# Designing a minibinder for a RelE/ParE family toxin

The target is a bacterial type II toxin-antitoxin system RelE/ParE family toxin.

Target sequence: MKPLRFVGSSLDDLRSMPATVRHALGIELMTVQYGGEPRDFKPMKAVGADAYEIRYRDIHGAFRVIYVARLADAVYVLHAFQKKTQKTPKSDIDLAARRYKSIGE

Starting binder: ETKIQRKFDKYMKQYLKIALGPEYDKLSEKEIKKEIKKHIKELPKDLKKGLKLFFKIELAKEALGIDDDDN

All structures and binding outcomes here are computed predictions, not measurements.

## Step 1: Leu43→Phe and Leu47→Phe

Q: Consider Leu43→Phe with Leu47→Phe. Does the pair raise, lower or preserve predicted binding?

A: It raises it. The binder's loop residue 43 goes from grazing target Ile27 and Met30 to resting against Ile27. Residue 47, in helix 4, extends its reach from Met30 to Ile27 and Tyr34. Larger rings plausibly cover this hydrophobic patch better, though neither earns individual credit. Both enter the running best.

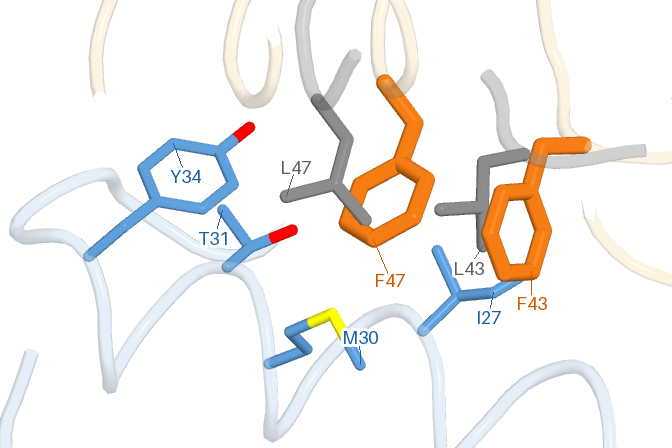
Leu43→Phe and Leu47→Phe beside target Ile27, Met30, Thr31 and Tyr34, with old side chains gray, new ones orange and target residues blue. Each close-up shows one of several predicted models, with close polar atoms joined by dashes; the text counts only contacts that most of the models share.

## Step 2: Gln14→Val

Q: True or false: the Gln14→Val variant is predicted to bind less tightly than the running best.

A: False; binding is roughly equal. In helix 1, Gln14 hydrogen-bonds to target Gln33 and the Leu4 backbone. Valine gives up those bonds but touches Phe6 as well as Leu4, perhaps an even trade. Gln14 stays.

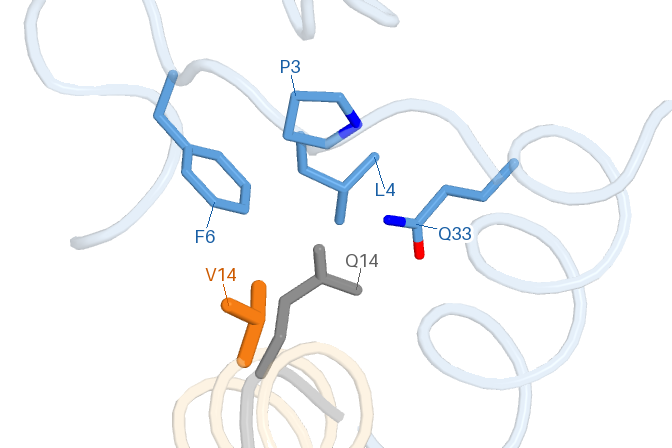
Gln14→Val with target Leu4, Phe6 and Gln33.

## Step 3: Lys17→Tyr

Q: Rank Lys17→Tyr against the running best: which is predicted to bind more strongly?

A: Neither; they look equivalent. Tyrosine keeps this helix 1 position's backbone hydrogen bond to target Arg15, adds further bonding there, and leans on Arg15 and target Leu11. The extra contact brings no evident benefit, so Lys17 stays.

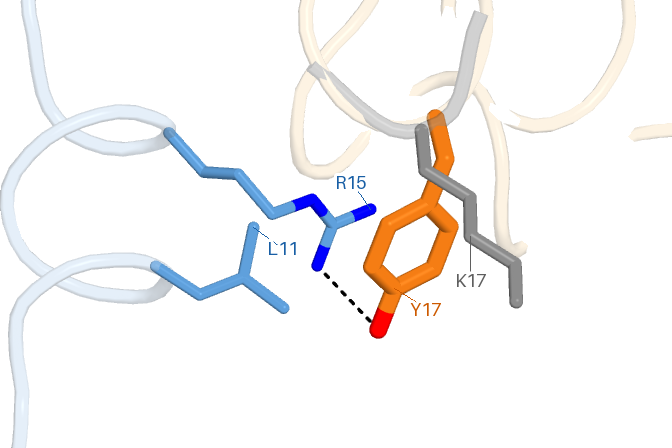
Lys17→Tyr with target Leu11 and Arg15.

## Step 4: Leu20→Tyr

Q: May I ask whether Leu20→Tyr is bad news for binding?

A: Yes, the prediction is worse. Leu20, at the end of helix 1, only brushes target Arg22, whereas tyrosine lies against His23. Meanwhile, binder Leu51 loses target Met30 and binder Phe55 loses Met1, so the ring may unsettle the fit elsewhere. Leu20 stays.

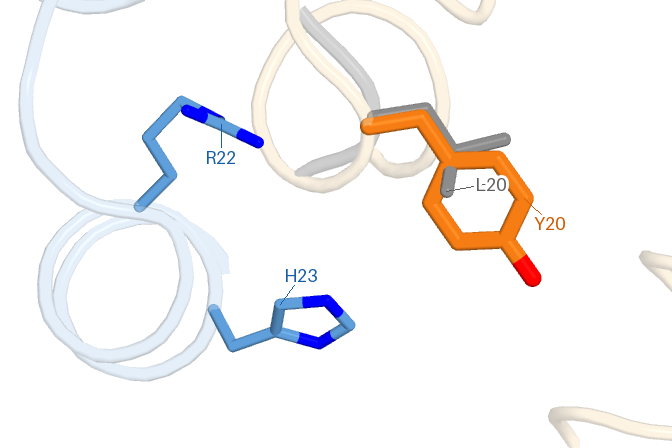
Leu20→Tyr with target Arg22 and His23.

## Step 5: Phe47→Leu and Gly50→Pro

Q: What do Phe47→Leu and Gly50→Pro together do to predicted binding?

A: They lower it. Leucine still reaches target Ile27, Met30 and Tyr34, and proline, also in helix 4, meets the Tyr34 that glycine hardly reached. Binder Phe55 loses target Met1, but the contacts do not clearly explain the decline or implicate either substitution. The pair is dropped.

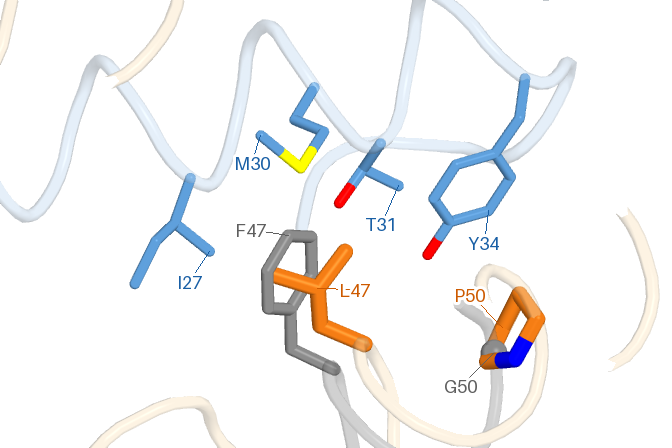
Phe47→Leu and Gly50→Pro with target Ile27, Met30, Thr31 and Tyr34.

## Step 6: Ile18→Glu

Q: True or false: Ile18→Glu weakens predicted binding.

A: True, and greatly. Ile18, in helix 1, nestles against target Phe6 and Leu14 while its backbone hydrogen-bonds to Arg22. The glutamate variant cannot be placed reliably on the target, probably because burying a charge among greasy side chains is costly. Ile18 stays.

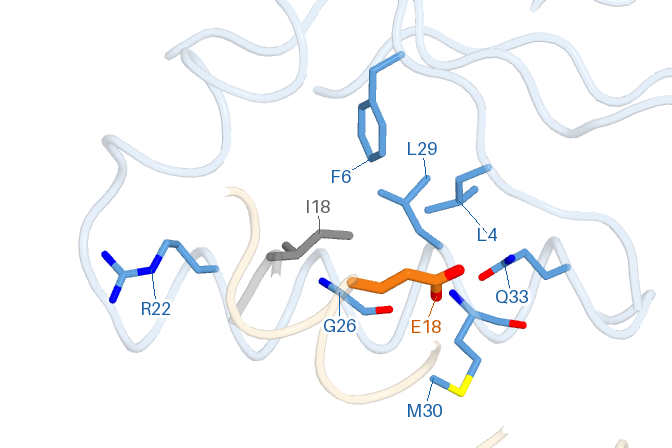
Ile18→Glu, laid onto the earlier design's pose, with target Phe6, Arg22, Leu29 and Met30.

## Step 7: Tyr11→Leu

Q: Which is expected to bind more strongly, Tyr11→Leu or the running best?

A: The variant appears stronger. In helix 1, Tyr11 touches target Met1 and Lys2 and hydrogen-bonds to the Met1 backbone. Leucine forfeits that bond and sits against Met1 and Met30. A compact hydrophobic side chain seems to suit these methionines better. The substitution is carried forward.

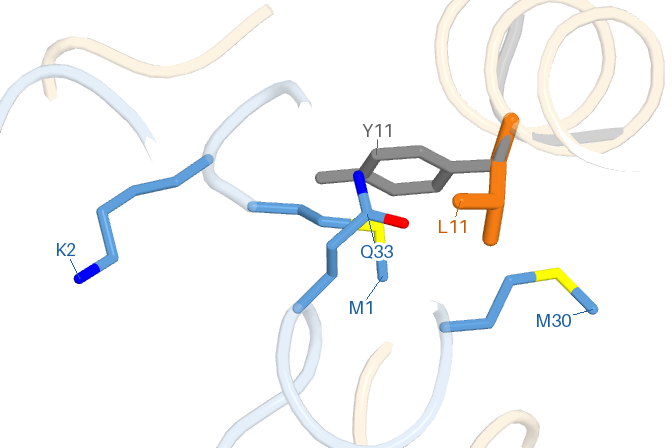
Tyr11→Leu with target Met1, Lys2 and Met30.

## Step 8: Gly50→Pro

Q: Would Gly50→Pro on its own be bad news for binding?

A: No, the model makes it good news. Glycine only skims target Tyr34, while proline's nonpolar ring settles against Ile27, Met30 and Thr31. The binder repositions: its Leu11 gains target Tyr34, while Phe43 leaves Ile27 and Met30. Step 5 paired this proline with Leu47 and still had Tyr11, so its value may depend on context. Pro50 joins the running best.

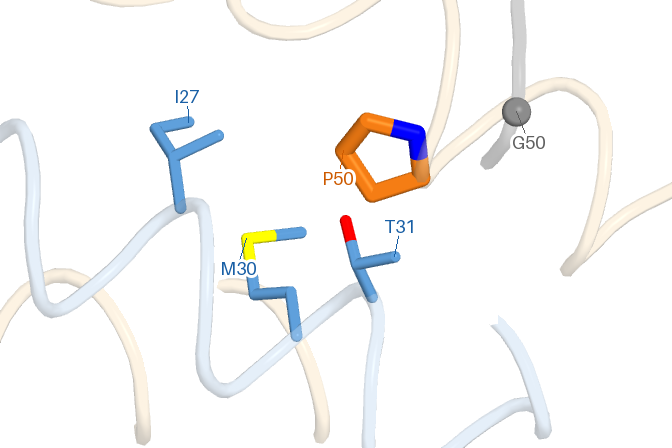
Gly50→Pro, with the old binder laid onto the new pose, beside target Ile27, Met30 and Thr31.

## Step 9: Lys7→Arg and Glu58→Asp

Q: Consider Lys7→Arg with Glu58→Asp. Does predicted binding rise, fall or hold?

A: It falls sharply. Lys7, in helix 1, grazes target Met1, while Glu58, in helix 4, rests against Tyr34 and hydrogen-bonds to it. Neither replacement keeps a lasting contact. Aspartate may be too short to reach, though arginine could share the blame. Both are discarded.

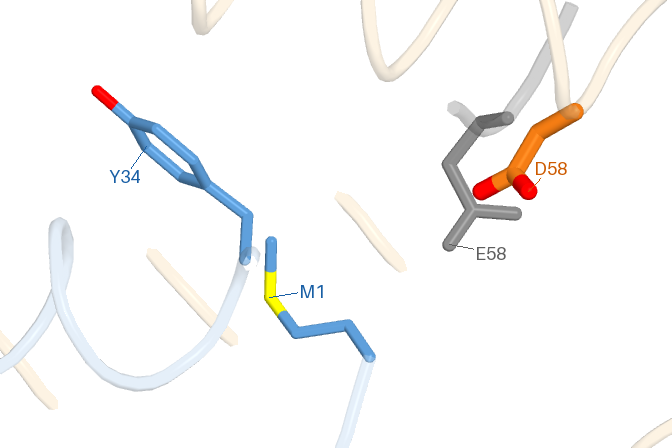
Glu58→Asp with target Met1 and Tyr34.

## Step 10: Lys49→Pro

Q: True or false: the Lys49→Pro variant binds less tightly in the model.

A: True, by a wide margin. Lys49, in helix 4, lies along target Thr31 and hydrogen-bonds to the Glu37 backbone. Proline does neither, and binder Asp46 stops nestling against His23 and Ile27. Proline lacks lysine's reach and may also distort the helix. Lys49 stays.

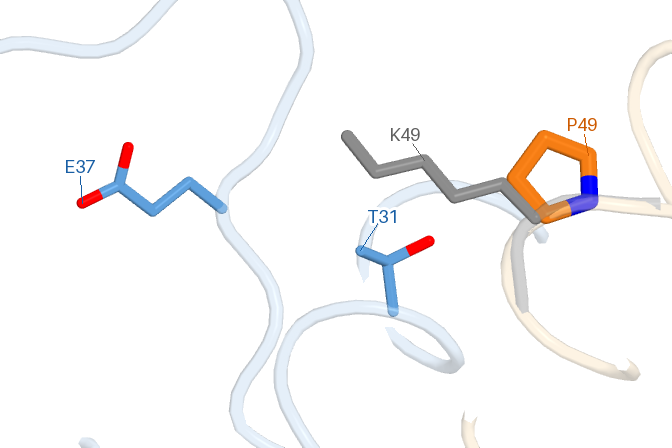
Lys49→Pro with target Thr31 and Glu37.

## Step 11: Glu58→Tyr

Q: How does Glu58→Tyr rank against the running best?

A: The running best is predicted to bind far more strongly. Tyrosine loses glutamate's hold on target Tyr34 and finds no stable partner. The binder moves, and its Leu11 also loses Tyr34. Glutamate's length and hydrogen-bonding tip may help fix the arrangement, and it stays.

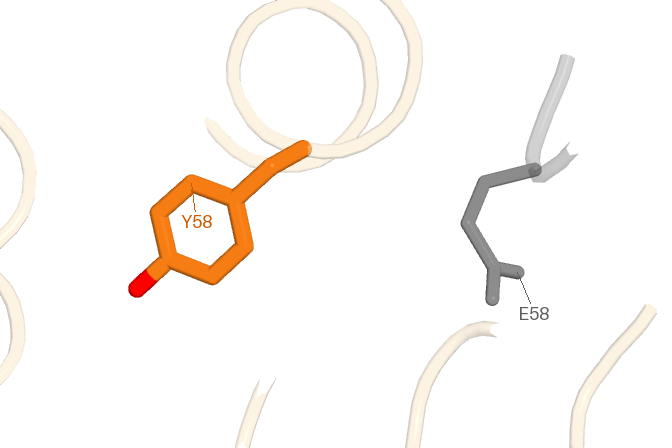
Glu58→Tyr, with the old binder laid onto the new pose and no target residue close enough to draw.

## Step 12: Asp68→Phe

Q: If you don't mind my asking, is Asp68→Phe bad news?

A: No, predicted binding is about the same. Asp68, in the binder's tail, scarcely meets target Met1, and phenylalanine makes no persistent contact. The position seems too peripheral to matter, so Asp68 stays.

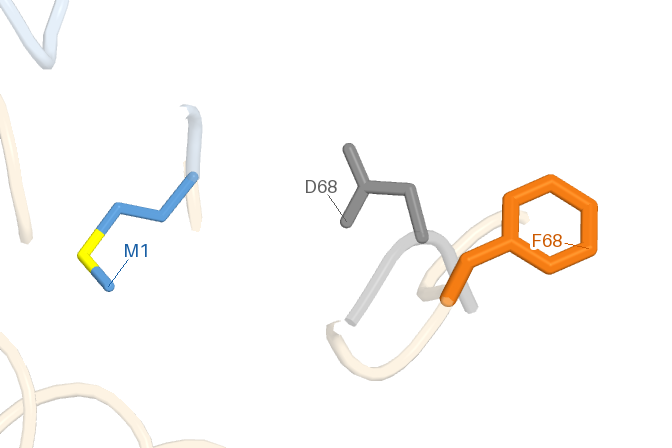
Asp68→Phe with target Met1.

## Step 13: Phe54→Tyr and Glu58→Phe

Q: Do Phe54→Tyr and Glu58→Phe raise, lower or preserve predicted binding?

A: They lower it greatly. Both helix 4 positions let go of target Tyr34: Tyr54 touches Met1 instead, and Phe58 finds no consistent partner. This fits the other Glu58 replacements, though Tyr54 may contribute. Neither is kept.

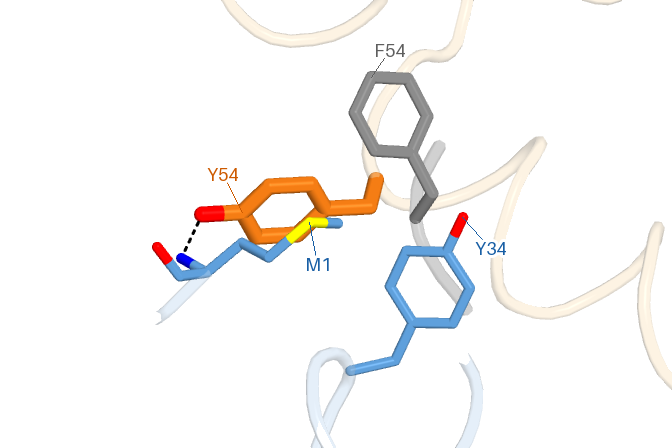
Phe54→Tyr with target Met1 and Tyr34.

## Step 14: Gln14→Thr and Phe43→His

Q: True or false: Gln14→Thr with Phe43→His loosens predicted binding.

A: False; it is roughly unchanged. Threonine still touches target Leu4 but lacks glutamine's hydrogen bonds, and histidine takes over phenylalanine's contact with target His23. As in step 2, Gln14's bonds look dispensable. The running best stands.

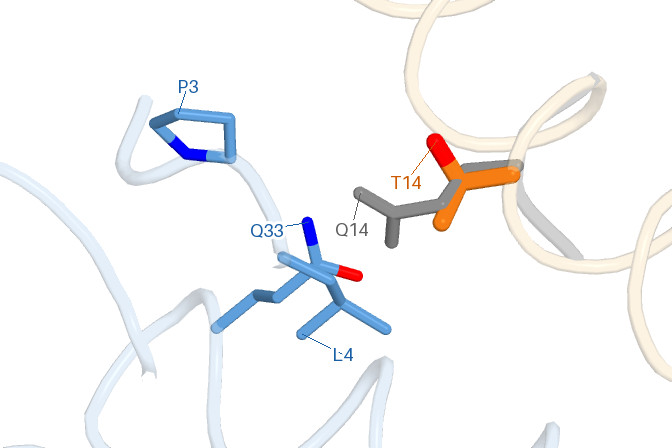
Gln14→Thr with target Pro3, Leu4 and Gln33.

## Step 15: Phe43→His

Q: Rank Phe43→His alone against the running best: which binds more strongly?

A: Neither; the predictions look equivalent. Both rings rest against target His23, suggesting that this loop position tolerates some polarity. Phe43 stays.

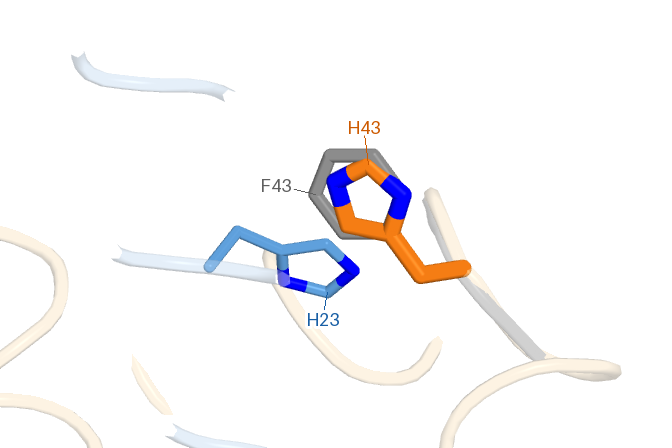
Phe43→His with target His23.

## Step 16: Lys61→Asn

Q: May I ask whether Lys61→Asn spells trouble for binding?

A: No, it is neutral in the model. Lys61, in helix 4, only brushes target Met1, and asparagine holds no contact. Binder Gly21 loses its backbone hydrogen bond to target Arg15 without apparent cost. Lys61 stays.

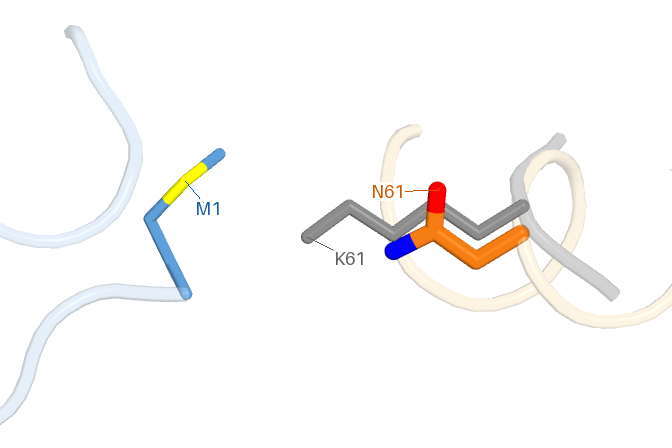
Lys61→Asn with target Met1.

## What this target wants

The overall best carries Tyr11→Leu, Leu43→Phe, Leu47→Phe and Gly50→Pro. It is predicted to bind far better than the starting design, with a confidently modelled interface.

Final binder: ETKIQRKFDKLMKQYLKIALGPEYDKLSEKEIKKEIKKHIKEFPKDFKKPLKLFFKIELAKEALGIDDDDN

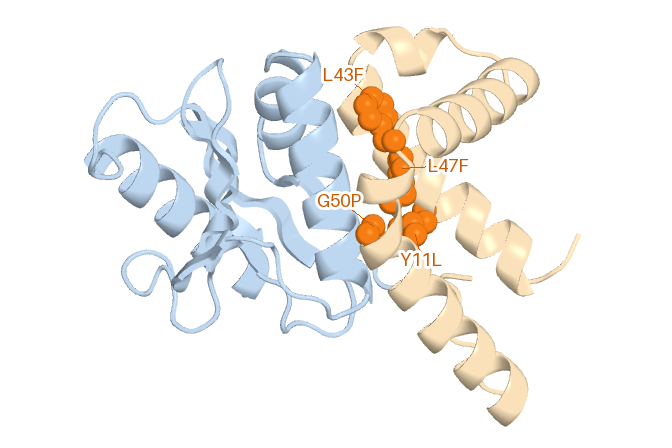
The final complex, with the target pale blue, the binder pale orange and side chains that differ from the start as orange spheres.

The predictions favor hydrophobic coverage of the target's helical Ile27, Met30 and Tyr34, supplied by binder Leu11, Tyr15, Phe47, Pro50 and Phe54. They also favor a nonpolar side chain at binder position 18, where isoleucine meets target Phe6 and Leu14.

Around that core, they favor long polar side chains: binder Lys49 reaching the target's Glu37 backbone and Glu58 bonding to target Tyr34. Binder Asp25 forms a salt bridge with target Arg15, though its importance is untested. Binder positions 14, 17, 43, 61 and 68 tolerate the substitutions tried.

The changes to avoid in the binder, on these predictions, are a negative charge at 18, tyrosine at 20, proline at 49 and replacement of Glu58.